# Substitutions in a minibinder against a Bifidobacterium DUF4258 protein

The starting design was a helical minibinder of 76 residues, set against a DUF4258 domain-containing protein from Bifidobacterium.

Target sequence: MTLVVYNNGMSIRFEDSSRRHFAEDRLDEAMVRAAMARPVWAALLDTSDPGTPEVRRRPPVVLLVCRRHSGALDDDLIEVLVHKVGPDMVVFHVMHLSDLWRGYWMARR

Starting binder sequence: MPRGLTRREYREIQRLFREAFEANREPERASTETIRRIIREIERALASPEVPPYMRLPMRFVERELRKILSRRRRQ

Structure prediction before any mutation:
Amino acid sequence: MTLVVYNNGMSIRFEDSSRRHFAEDRLDEAMVRAAMARPVWAALLDTSDPGTPEVRRRPPVVLLVCRRHSGALDDDLIEVLVHKVGPDMVVFHVMHLSDLWRGYWMARR
Amino acid sequence: MPRGLTRREYREIQRLFREAFEANREPERASTETIRRIIREIERALASPEVPPYMRLPMRFVERELRKILSRRRRQ
Repeated sequence: MTLVVYNNGMSIRFEDSSRRHFAEDRLDEAMVRAAMARPVWAALLDTSDPGTPEVRRRPPVVLLVCRRHSGALDDDLIEVLVHKVGPDMVVFHVMHLSDLWRGYWMARR
Repeated sequence: MPRGLTRREYREIQRLFREAFEANREPERASTETIRRIIREIERALASPEVPPYMRLPMRFVERELRKILSRRRRQ
């Protein structure tokens, strides 16, 4: 039942760009899939800019702040950026949590 | 779709936004001139086509917060 629901209503796909920092951060797709199951924070990023018509047509981006693994502390977090395409999550960026996104999270929480 | 930033470009943006969020968190430790410089650097980054769209939202967010600090300093 749970597996059938995921096969019917969820997929996590990785674009090549998502793997750019895997070696440096010692990550792989399995680690990222596991981390994405329980994010510590999530934010919808509205990439529309009223001053630029093309920006309004971009797909929604979700930021997930996740623990690298189940025992990770707050200094061992990752940032995961996805495009939501219906029930699918297309991961296009993964890194150790940067100062930009940590700052944004802290200012918005 | 954006091609992403190089590691060097990403680190330079990280330094700028570390300064920006630190000034926002502790504004009493940042001079008006320092805050204006940070805002100018954020605007320069926003003008670059290399900055991915999804990074522009947090950049504009912190810029607005810094401008609020400047506005508060001018009020009586």

The binder presented its first and third helices to the target. On the first, R7 and R18 formed salt bridges with target E24 and D99, Y10 and Q14 supplied hydrogen bonds, and F17 and F21 lay against the target helix bearing L100, G103 and Y104. The third helix covered more of that same target helix, along with the target's strand residues L45, L81 and F92. Nothing was measured: all structures and outcomes here are computed predictions.

## Trial 1: L5Q

Binder L5, in the loop before the first helix, made a backbone hydrogen bond to target R20. The binding prediction for L5Q was a large loss. The variant could not be placed reliably on the target. Since glutamine offers the same backbone groups, the leucine side chain may have mattered for positioning the loop.

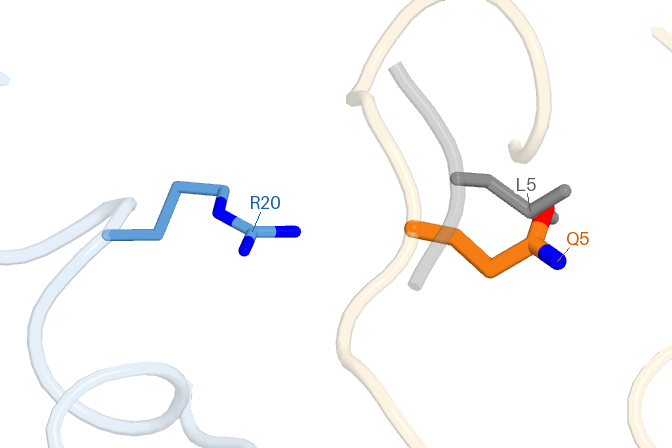
L5Q beside target R20, with the old side chain in gray, the new one in orange and the target in blue. Dashes in these pictures mark polar contacts in a single prediction; the discussion ignores those that don't recur across predictions.

## Trial 2: P58M

Binder P58, in the third helix, rested against target L100, W101 and Y104. P58M was predicted to be a severe setback. No dependable bound arrangement emerged. Methionine preserves hydrophobic character, but its long, flexible chain may be a poor match for a site that held a compact ring.

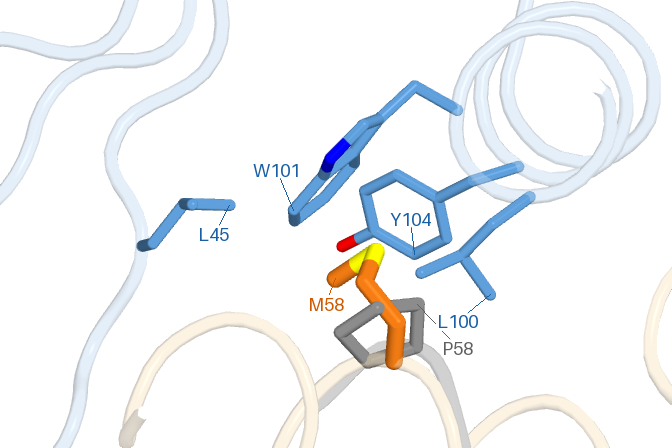
P58M overlaid on the earlier design's pose, with target L45, L100, W101 and Y104.

## Trial 3: P58E

Glutamate replaced the same proline beside target L100, W101 and Y104. As modelled, the binder fell far short of the baseline. Its position was uncertain, though burying a negative charge among these largely nonpolar side chains would plausibly be costly.

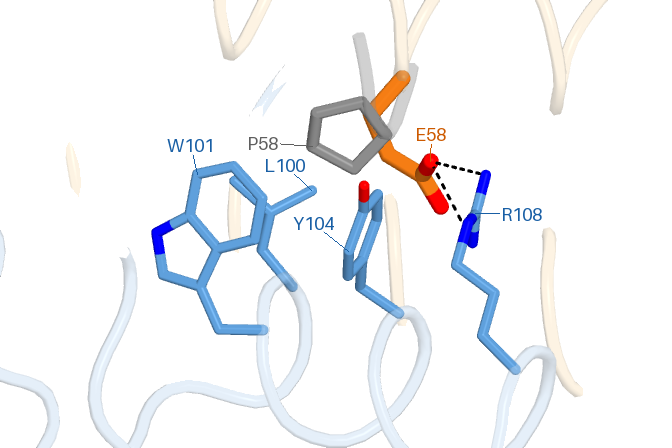
P58E with target L100, W101, Y104 and R108.

## Trial 4: L5W

L5W put a large aromatic group on the loop residue whose backbone bonded to target R20. The variant behaved in prediction much like the baseline and was not kept. W5 only grazed target R20, H21, H93 and L100. Binder R7 gained a salt bridge to target D25 while binder Q14 lost its hold on target S98, among shifts that may have offset one another.

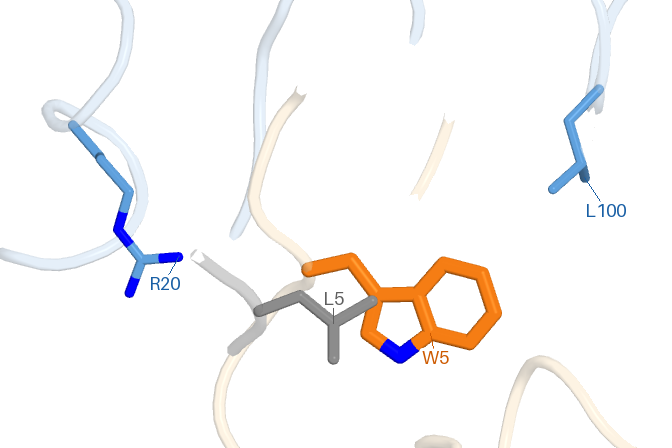
L5W with target R20 and L100.

## Trial 5: P58L

P58L introduced a branched hydrocarbon where proline had met target L100, W101 and Y104. The computed effect on binding was a heavy loss. The complex was too uncertain to interpret, but the result again suggested that hydrophobicity could not replace proline's shape or backbone constraint.

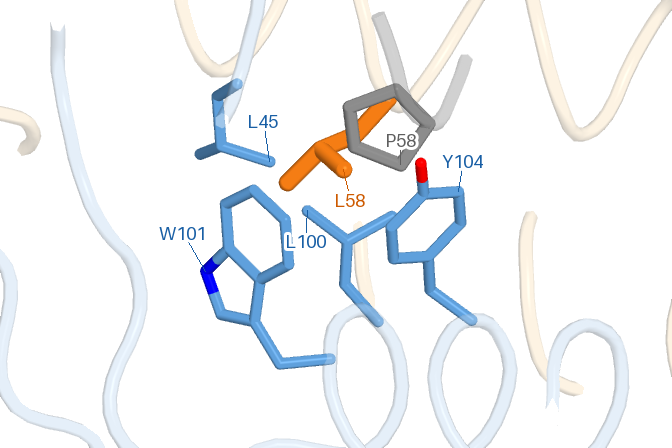
P58L superimposed on the earlier design's pose, beside target L45, L100, W101 and Y104.

## Trial 6: L5S

Small, polar serine replaced binder L5, the backbone partner of target R20. L5S was a likely setback for predicted binding, although milder than L5Q. It yielded no trustworthy pose. With both polar residues penalized and tryptophan tolerated, this position appeared to prefer a hydrophobic side chain.

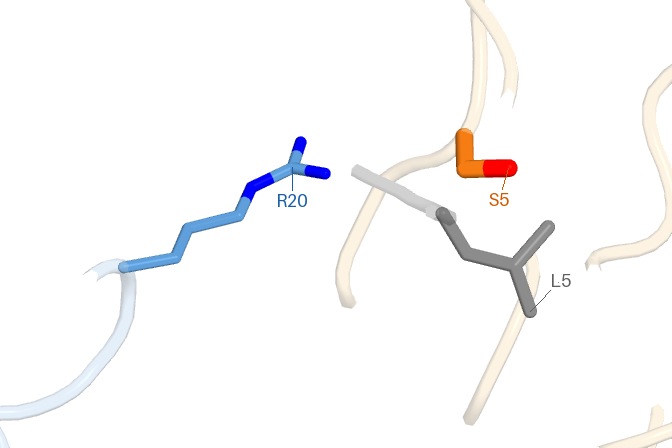
L5S beside target R20.

## Trial 7: R18P

Binder R18, in the first helix, lay against target D99 and paired with its charge. With R18P, the binder was predicted to underperform the baseline badly. No clear binding mode was found. Proline removes both the positive charge and a backbone hydrogen bond donor, so it probably disturbed the helix as well as the salt bridge.

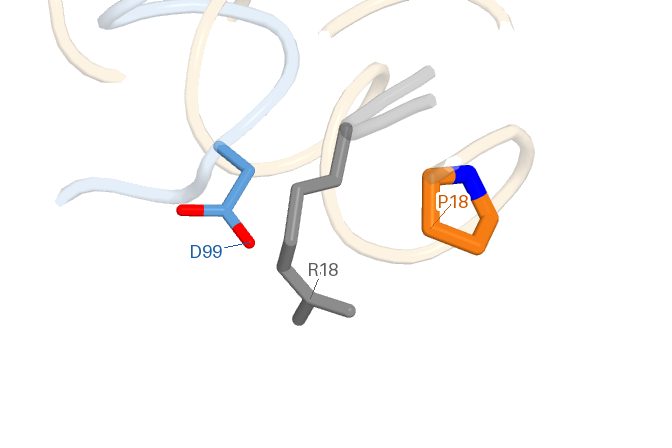
R18P overlaid on the earlier design's pose, near target D99.

## Trial 8: L57P

Binder L57, early in the third helix, touched target L45, D46 and Y104. Variant L57P was modelled as a greatly improved binder and became the baseline. P57 touched only target L45, while binder G4 gained a backbone hydrogen bond to target R20 and binder R7 a salt bridge to target D25. The smaller local footprint did not explain the gain. Consecutive prolines may have stiffened this segment in a shape suited to the target.

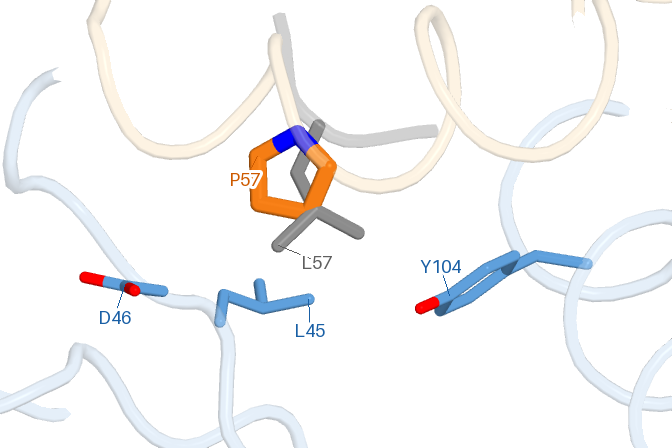
L57P with target L45, D46 and Y104.

## Trial 9: F17I

In the L57P baseline, F17 on the binder's first helix leaned on target L100. The binding prediction for F17I was a loss. I17 still reached L100, but the binder's opening loop lost contacts with target R20, H83 and F92. Isoleucine, smaller and branched near the backbone, may have seated the helix differently.

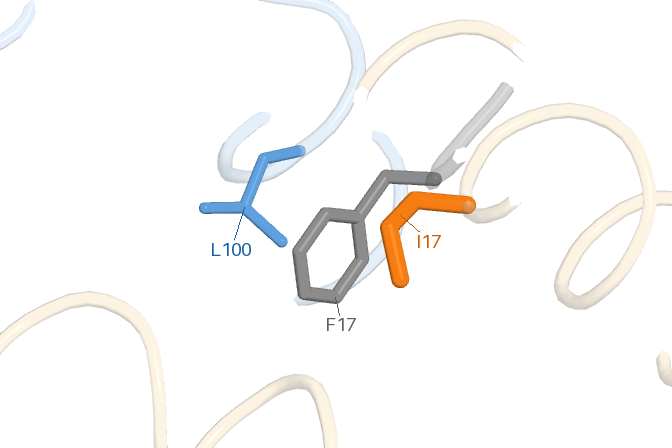
F17I beside target L100.

## Trial 10: P58Y

Binder P58 now contacted target W101 and Y104. Replacing it with tyrosine was predicted to be a major setback. Y58 kept W101 but traded Y104 for target L45, and binder F21 and F61 lost contacts along the target helix. The bulky ring probably pushed these surfaces out of register.

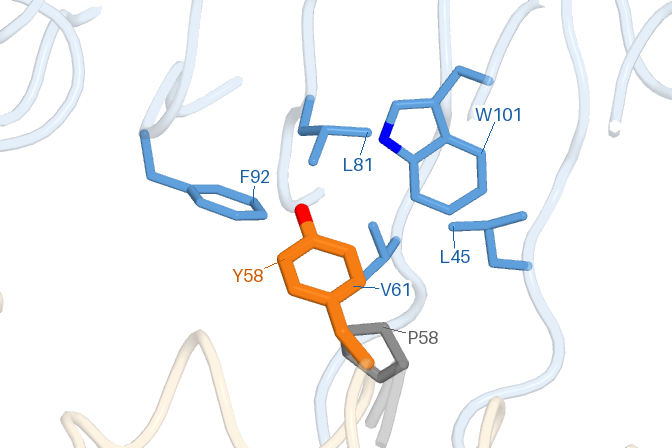
P58Y with target L45, V61, L81, F92 and W101, the old binder overlaid on the new pose.

## Trial 11: P2R

Binder P2, in the opening loop, lay against target V61, H83 and F92. With P2R, the modelled binder performed like the baseline, which stayed in place. R2 found no lasting partner, and the bonds from binder G4 to target R20 and binder R7 to target E24 disappeared. In possible compensation, binder Q14 bonded to the backbone of target D99 and L100, and binder R18 settled against D99.

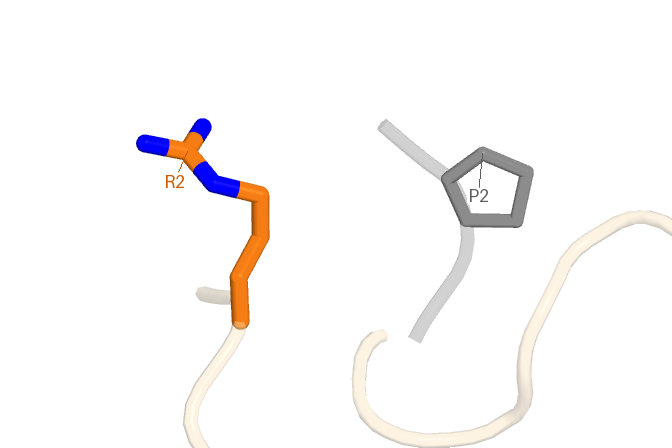
P2R with the old binder overlaid on the new pose and no target residue near enough to draw.

## Trial 12: F21W

Binder F21, on the first helix, covered target G103, Y104 and A107. F21W gave a predicted equivalent of the baseline and was not carried forward. W21 preserved that packing and added a hydrogen bond to the backbone of target L100. An aromatic face seemed sufficient here, with little net benefit from the extra bond.

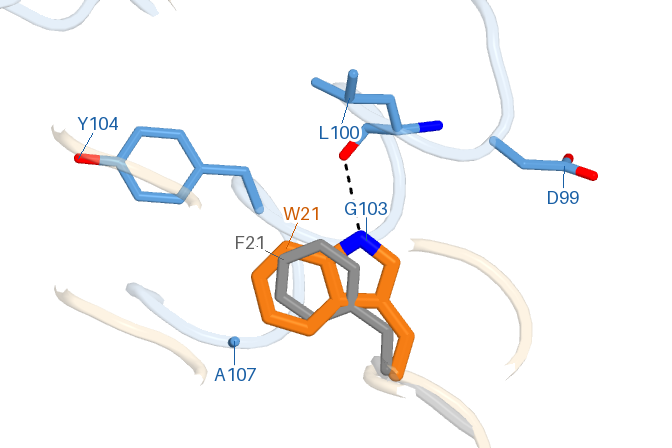
F21W with target D99, L100, G103, Y104 and A107.

## Trial 13: G4D

Binder G4, in the opening loop, made a backbone hydrogen bond to target R20. The computed result for G4D was a loss in binding. D4 instead lay against R20 and formed a salt bridge with it, while binder R7 lost its bridge to target D25. The new, probably exposed charge pair may not have repaid the loss of glycine's backbone freedom.

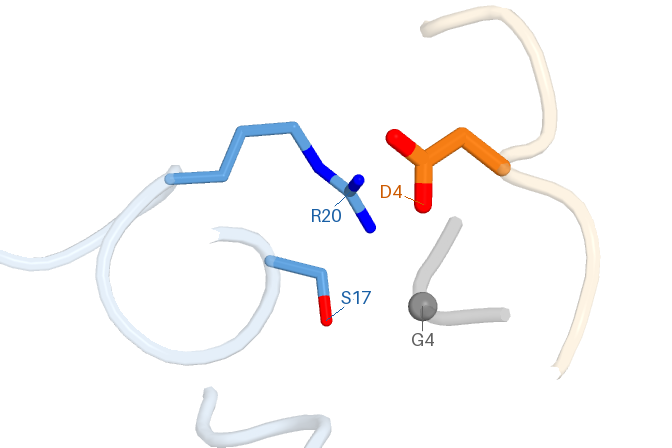
G4D with target S17 and R20, the old binder superimposed on the new pose.

## Trial 14: G4I

G4I placed a branched hydrophobic group on the glycine that bonded to target R20. The prediction marked it as a likely setback. I4 scarcely reached R20, and binder Y54 and M55 lost contact with target L45 and W101, respectively. That both charged and nonpolar replacements suffered suggested a need for glycine's small size or flexibility.

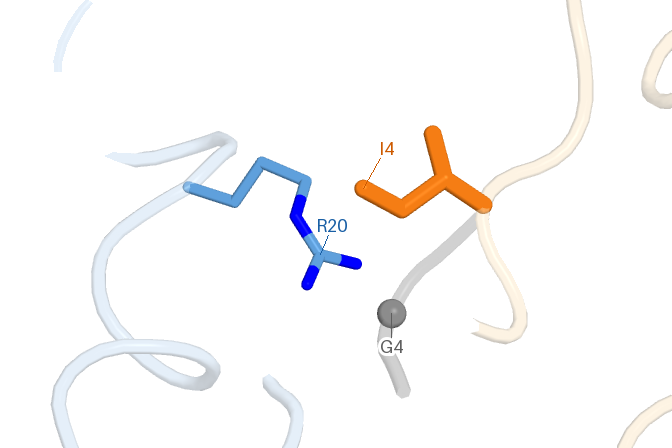
G4I beside target R20, the old binder overlaid on the new pose.

## Trial 15: P58F

Phenylalanine replaced binder P58 against target W101 and Y104. The variant was predicted to underperform the baseline, though less severely than P58Y. F58 touched both residues and target L100, but binder F17 lost L100 and binder F21 lost target A107. The ring apparently made room at its neighbors' expense.

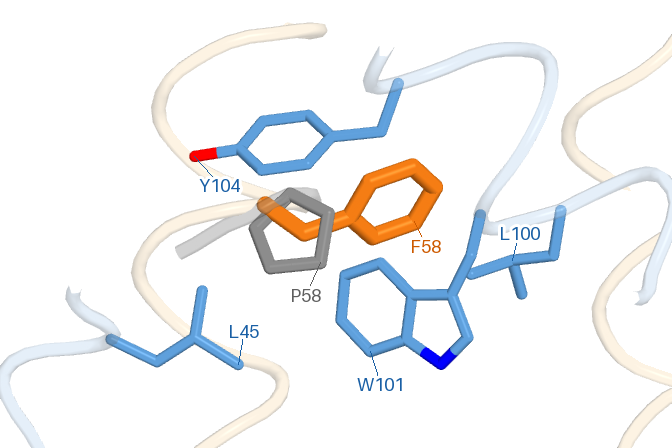
P58F with target L45, L100, W101 and Y104.

## Trial 16: F61Y

Binder F61, in the third helix, sat against target Y104, A107 and R108. Variant F61Y behaved in prediction as a much improved binder and became the baseline, retaining L57P. Y61 kept the same partners. Elsewhere, binder Q14 bonded to the backbone of target D99 and L100, binder R18 packed against D99, and the opening loop lost contacts.

Similar shifts had accompanied P2R without benefit, so the contacts alone did not explain the gain. The tyrosine hydroxyl may have suited the polar surroundings of target R108.

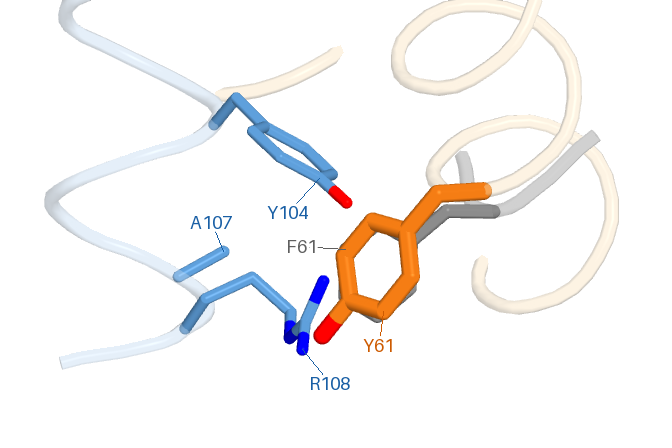
F61Y with target Y104, A107 and R108.

## Trial 17: R18Y

In the L57P/F61Y baseline, binder R18 both packed against target D99 and formed a salt bridge with it. The binding prediction for R18Y was a large loss. Y18 made no persistent contact, and binder Q14 lost its bonds to the target backbone. Because tyrosine fits a helix far more readily than proline, this result pointed more directly to the value of the charge pair.

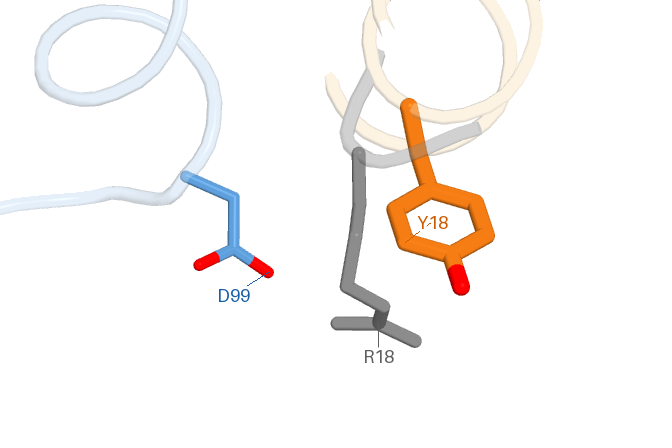
R18Y beside target D99.

## The resulting design and the target's preferences

The best design was L57P/F61Y, predicted to bind far better than the start, with a confidently modelled interface.

Final binder sequence: MPRGLTRREYREIQRLFREAFEANREPERASTETIRRIIREIERALASPEVPPYMRPPMRYVERELRKILSRRRRQ

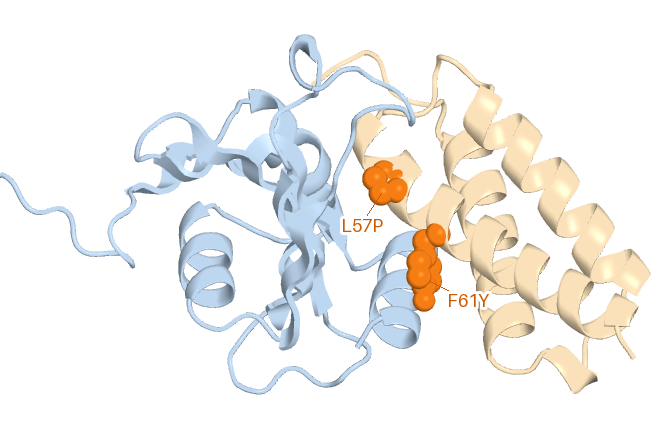
The final complex, with the target in pale blue, the binder in pale orange and the side chains changed by L57P/F61Y as orange spheres.

The predictions favored a close nonpolar fit around the target helix from L100 to R108. On the binder, this meant phenylalanine over isoleucine at 17, phenylalanine or tryptophan at 21, tyrosine at 61, and prolines at 57 and 58, with P57 reaching target L45 and T47. Binder Y10, Y54 and M55 added packing but were never varied.

Around this core, binder arginines met target acids: R18 with D99, R7 with E24 and R56 with D49. Of these, only R18 was tested, and neither replacement was tolerated. The binder's opening loop accepted arginine at 2 but did best with glycine at 4 and a hydrophobic residue at 5. The predictions argued most strongly against removing the arginine at 18, putting a larger or charged side chain at 58, or making position 5 polar.